User: The target is a lipocalin family protein from Bacteroides, possibly a single domain of it, and the binder is an 82-residue minibinder.

Target sequence: MSKFWAIKDDVQTVPYVDLERYMGLWYEIASYPKWFEKGLTDVSAYYAIDGNSVNVINSGYKNGKLKRAKGRAAVVEGWGNARLKVSFFRPFYGKYWVVDLAPDYSWAVVSHPRRSSLWILCRTKTMDEACYESILNRLASNGFDTSLLVRMHHSL

Starting binder: DETEEEIVQKLDLLLEQDDLEEVRELAKILVKEAKKRGISEREFKRLIVLAYHNAGYNGQSEEELMKTPEAKIILKAFREAQ

Here is the predicted structure of the unmutated complex.
């Protein structure tokens, strides 16, 4: 009866993430919408290594006002840095799994292992459409419903 | 900045935990917060439904969602909290 037990947990992460290369600014290109993100534009995430953990700053605009959320992430050992736990409200945490990553770190795809969350991230506010379509095709082949993705609006 | 928004975010995280004992422990914390803010059981059930919808679980009724092991644990904690 639980929906989490009915869904097979077979999401695979990339074999390795160079954590230092992964740091810095990421713009959201598309995501599964969350009720608490309704009305946000210009969504970005900033990551910086701080000792044994990662500082996280998520930013966006709502009604013309900057909104920020500060959190921390920790790497789950044994998965090549591709699996992290992120917390904005201790002791609550979310799972952050890097499931696709450009060889040059120009874009990344992040999900929850149960496919309940999905983000497509890019170093730039826009992504080449052919690249975006290739990402969607791979996601669909891996059991994600890409029709649920909503594109983020960024002011240029 | 909204009380309901923060509770829904925490519920969303709680419903995704792998361990039901961890769900039970975190539920105690969240429920105390909800009751301090004057949230009724009916309002709290609505917030659980919103959290499930955030997880993409939109094809089931409230009745069906409340029968999940996670929701049962969370509601039990709500009813038992002072």

Where does the binder sit?

Reply: It covers an aromatic patch formed by the target's W35, F36, F89, F92 and Y93, bordered by basic residues such as K34, K95 and R114. The binder's helix 1 lies across this patch, while helix 2 meets target P91 and F92, and helix 3 meets K34 and W35. All structures and outcomes here are computed predictions, with nothing measured in a lab.

User: What does E70->D do in the binder's helix 5?

Reply: Predicted affinity is lower. E70 only grazes target W5, and the shorter aspartate has no stable contact. Elsewhere, binder D12 loses its salt bridge to target K34 and binder E16 its hydrogen bond to target S116, so the cost may be indirect.

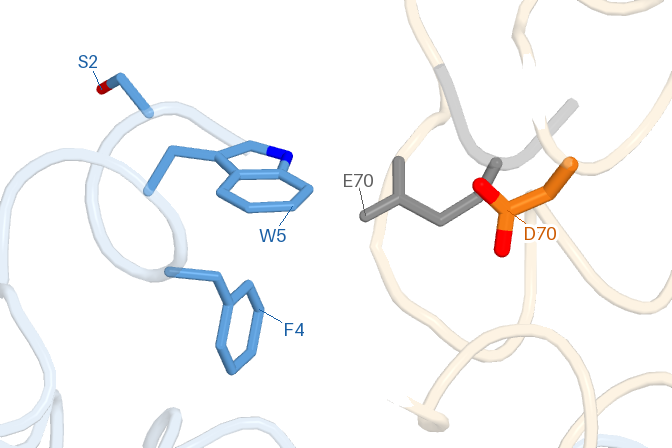
E70->D near target S2, F4 and W5, with the old side chain gray, the new one orange and target residues blue. These views use one predicted model apiece and draw its polar contacts as dashes; the text follows the consensus of the predictions, so the two can differ.

User: What about Q9->M in helix 1?

Reply: Predicted affinity is essentially unchanged. Both side chains lie against target F36 and F89, and their similar length probably lets either fill that space.

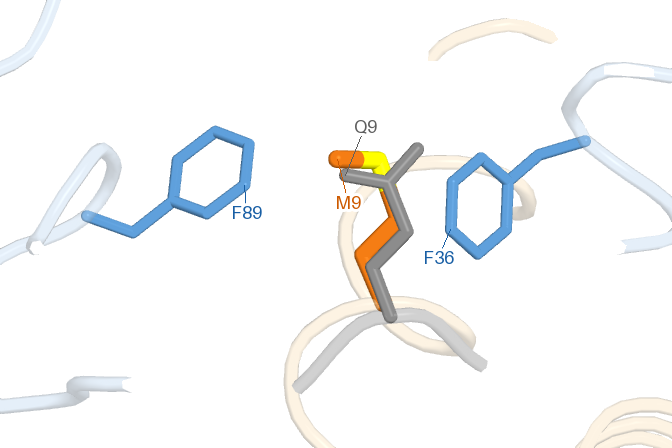
Q9->M beside target F36 and F89.

User: And L30->S in helix 2?

Reply: It is strongly disfavored by the calculation. L30 rests against target F92, whereas the serine variant cannot be placed on the target with confidence. A small polar residue likely removes hydrophobic support for that ring, and perhaps for the binder's own fold.

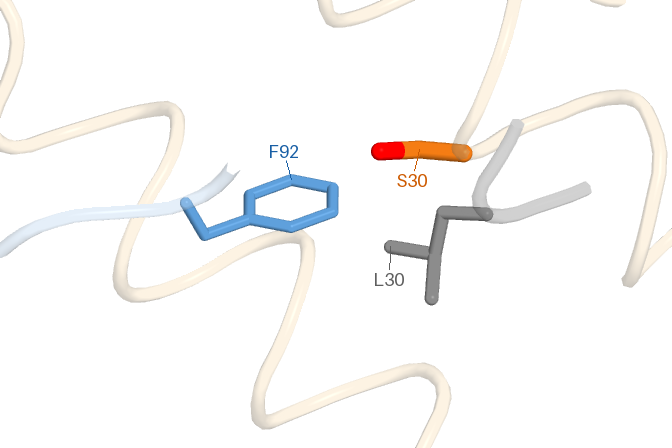
L30->S with target F92.

User: How does L30->F + R37->K, both in helix 2, fare?

Reply: This variant is a much poorer predicted binder. In the starting design, L30 touches target F92 and R37 has no lasting target contact; with both changed, the modelled binding mode becomes uncertain. Position 30 may need leucine's size and shape, which would fit the serine result too, but the two substitutions cannot be separated.

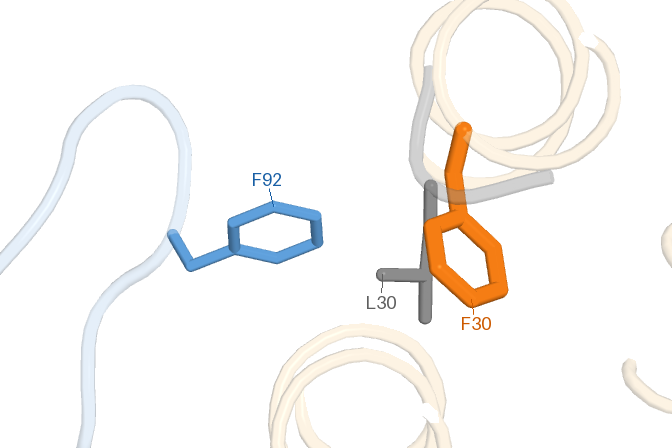
L30->F with target F92.

User: What happens with E6->Y + E22->K, in helices 1 and 2?

Reply: Predicted affinity is far lower. E6 originally leans on target F89 and E22 brushes target Y93, but the variant yields no reliable arrangement. A bulky ring at 6 might fit badly, or a lysine at 22 might be repelled by the site's basic edge.

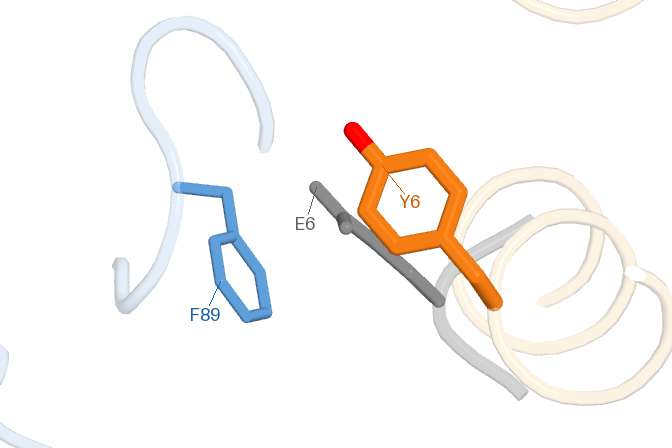
E6->Y next to target F89.

User: And E6->R alone?

Reply: The calculation is about indifferent to it. Arginine gives up the contact with target F89, while binder L15 gains a backbone hydrogen bond to target R114. A negative charge at 6 appears unnecessary.

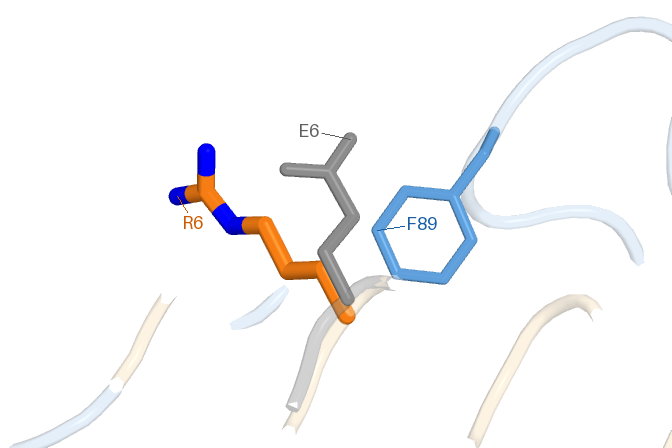
E6->R next to target F89.

User: What does Q17->Y do, in the loop after helix 1?

Reply: It is favored by the calculation and is carried forward. Glutamine packs against target Y93 and hydrogen-bonds to it. Tyrosine keeps the packing, bonds to the Y93 backbone, and uses its own backbone to bond to target R114. Binder D12 now touches target F36, and binder E16 touches target R114 but loses its hydrogen bond to H112. A more hydrophobic side chain may seat this loop better against the aromatic patch.

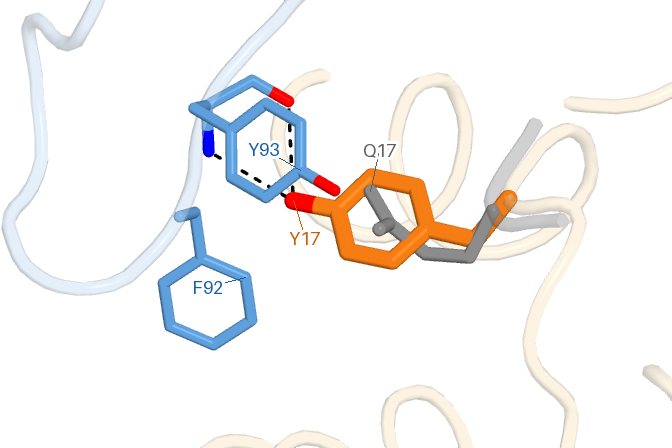
Q17->Y beside target F92 and Y93.

User: How does Q9->M behave with Y17 in place?

Reply: Predicted affinity stays level with the best design so far. Methionine takes over glutamine's contacts with target F36 and F89. Binder Y57 gains contact with target K3, while binder D12 slips off target F36.

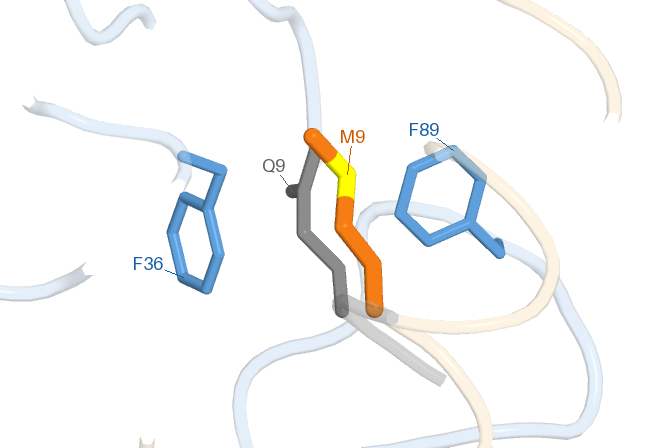
Q9->M with target F36 and F89.

User: What about N54->D in helix 3?

Reply: The variant is a better predicted binder and becomes the best design so far. Like asparagine, aspartate packs against target K34 and W35, bonds to K34 through its own backbone, and bonds to the backbone of W35. It loses contact with target F36, so the contacts do not explain the gain. A negative charge near K34 may help, although no salt bridge appears.

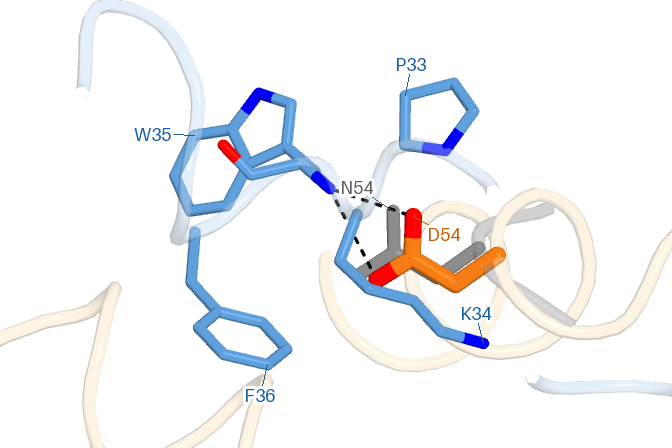
N54->D among target P33, K34, W35 and F36.

User: And Y17->M?

Reply: Predicted affinity hardly moves, so tyrosine stays. Methionine loses the hydrogen bond to the backbone of target Y93, but keeps the packing on Y93 and the backbone bond to target R114. This suggests that those shared contacts matter more than tyrosine's hydroxyl or ring.

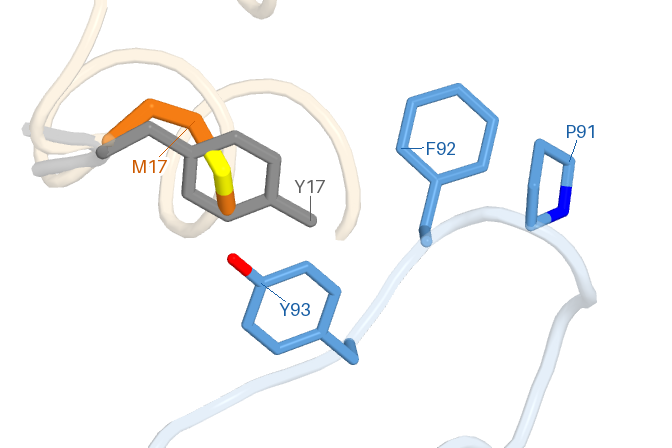
Y17->M beside target P91, F92 and Y93.

User: What comes of K10->I + E16->L in helix 1?

Reply: The pair is neither favored nor disfavored by the calculation, and is not kept. Isoleucine covers target F89 and F92 as lysine does. Leucine retains glutamate's contact with target H112 and backbone bond to R114, but loses the packing on R114 and the hydrogen bond to S116. Neither charge seems essential, unless the effects cancel.

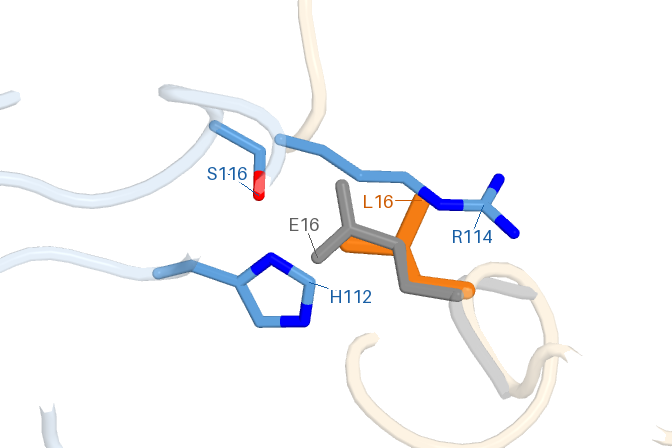
E16->L near target H112, R114 and S116.

User: How about the binder's E5->W, in helix 1?

Reply: That makes a poorer predicted binder. Both side chains lie against target W35 and F36, but only glutamate forms a salt bridge with target K62. The large ring reaches no new partner, so the lost charge pairing is the likely cost.

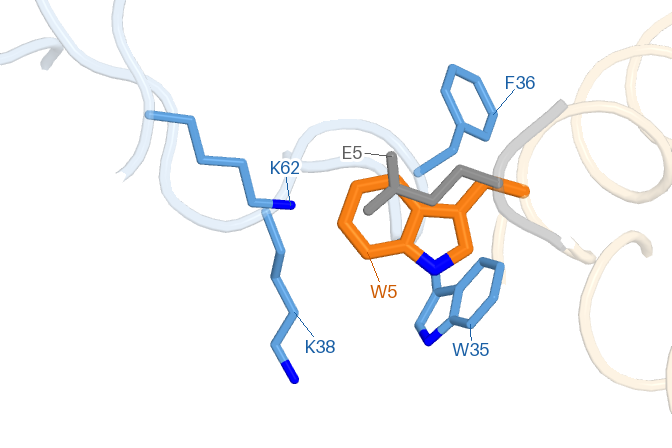
E5->W with target W35, F36, K38 and K62.

User: What does K10->R do?

Reply: Predicted affinity is much the same. Arginine also lies along target F89 and F92, probably using its hydrocarbon stem as lysine does. Binder E6 loses its contact with target F89 at no evident cost.

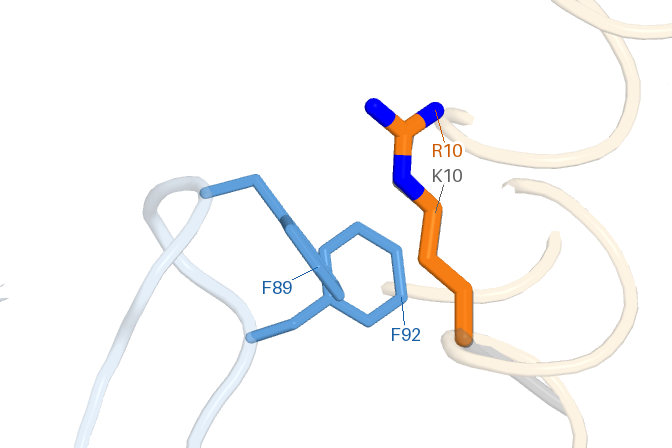
K10->R beside target F89 and F92.

User: And E6->D?

Reply: The calculation shows no real preference. The shorter aspartate no longer holds contact with target F89. As with arginine here, that contact appears dispensable.

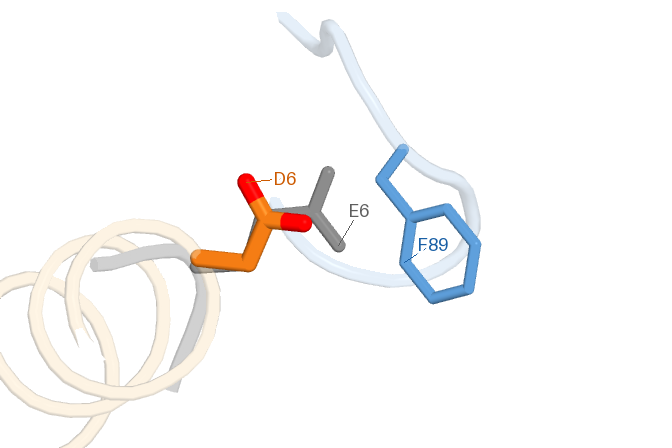
E6->D next to target F89.

User: What about L13->A + L50->W, in helices 1 and 3?

Reply: Predicted affinity is sharply lower. L13 packs against target F92 and Y93, whereas alanine only skims Y93. W50 touches target W35 just as leucine does, and binder E5 loses both its contact with target F36 and its salt bridge to K62. A gap at 13 is a plausible cause, but crowding by the tryptophan could contribute too.

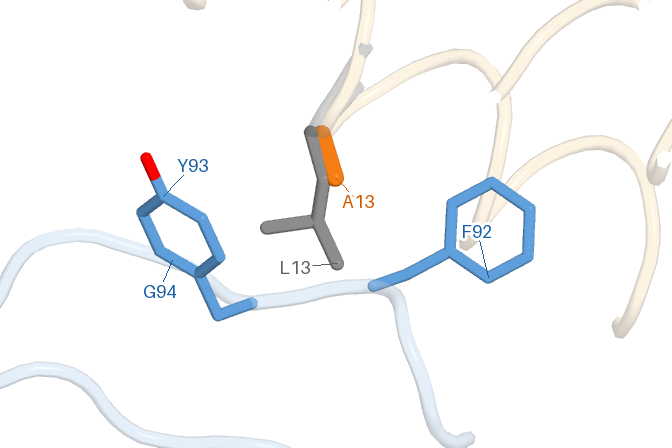
L13->A near target F92, Y93 and G94.

User: How does D12->Y + E16->L, in helix 1, compare?

Reply: Predicted affinity is higher, and both substitutions are kept. D12 by now makes only glancing contact with target K34 and F36. Tyrosine packs against both and against S116, and hydrogen-bonds to S116 and S117. L16 packs on target H112 and S116 and keeps the backbone bond to R114, giving up glutamate's hydrogen bond to S116 and packing on R114.

Elsewhere, binder E5 gains a salt bridge to target K38, and binder V8 and D54 gain contact with target F36. Since E16->L brings no gain alongside K10->I, the tyrosine bridging two target loops may be the main contributor, but no variant isolates it.

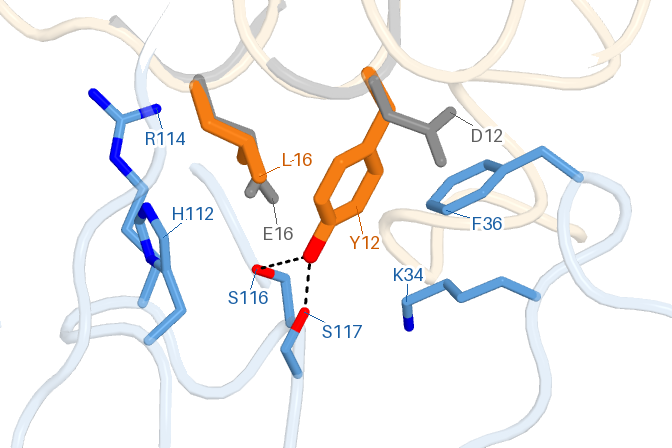
D12->Y + E16->L among target K34, F36, H112, R114, S116 and S117.

User: What does Q9->M do on this background?

Reply: It is about as good a predicted binder as the best design so far, so glutamine stays. Either side chain again packs against target F36 and F89.

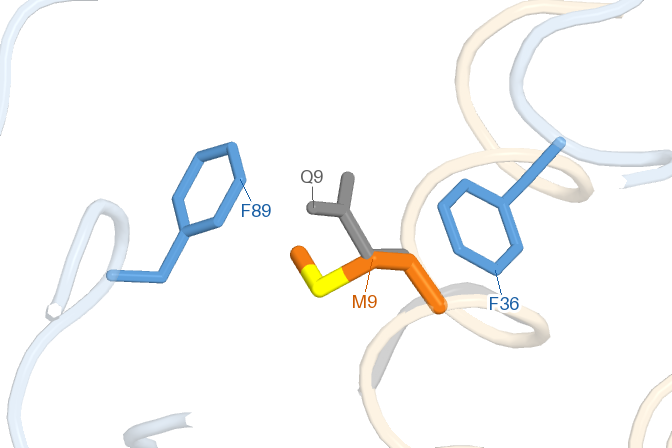
Q9->M near target F36 and F89.

User: Which design is best overall?

Reply: The one carrying D12->Y + E16->L + Q17->Y + N54->D. It is a far better predicted binder than the start, with a confidently modelled interface.

Final binder: DETEEEIVQKLYLLLLYDDLEEVRELAKILVKEAKKRGISEREFKRLIVLAYHDAGYNGQSEEELMKTPEAKIILKAFREAQ

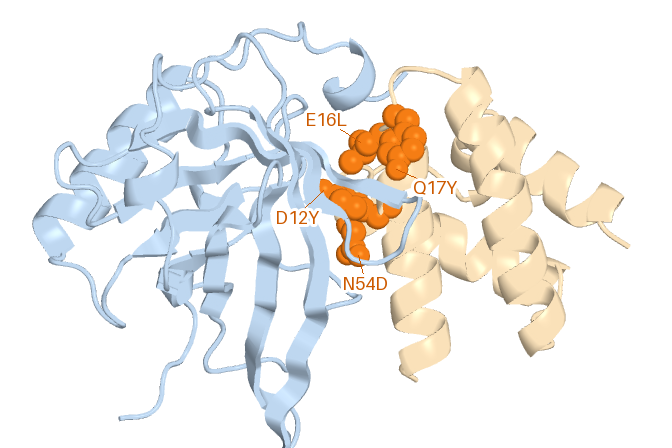
The whole final complex, with the target pale blue, the binder pale orange and side chains that differ from the start as orange spheres.

User: So what does this target want from a binder?

Reply: The predictions favor hydrophobic cover for its aromatic patch. Binder L13, L26, I29 and L30 surround target F92, V8 and L50 meet target W35, and tyrosine or methionine at binder 17 lies on target Y93. They also favor tyrosine at binder 12, paired with leucine at 16, reaching from target F36 to S116 and S117.

Acidic side chains appear to suit the basic border: binder E5 by target K38 and K62, D54 by target K34, and D18, never varied, by target K95 and R114. Binder positions 6, 9 and 10 are more forgiving, accepting arginine or aspartate, methionine, and arginine, respectively.

The predictions argue against serine at binder 30, tryptophan at 5 and aspartate at 70. They also weigh heavily against L30->F + R37->K, E6->Y + E22->K and L13->A + L50->W, although the responsible substitution in each pair is uncertain.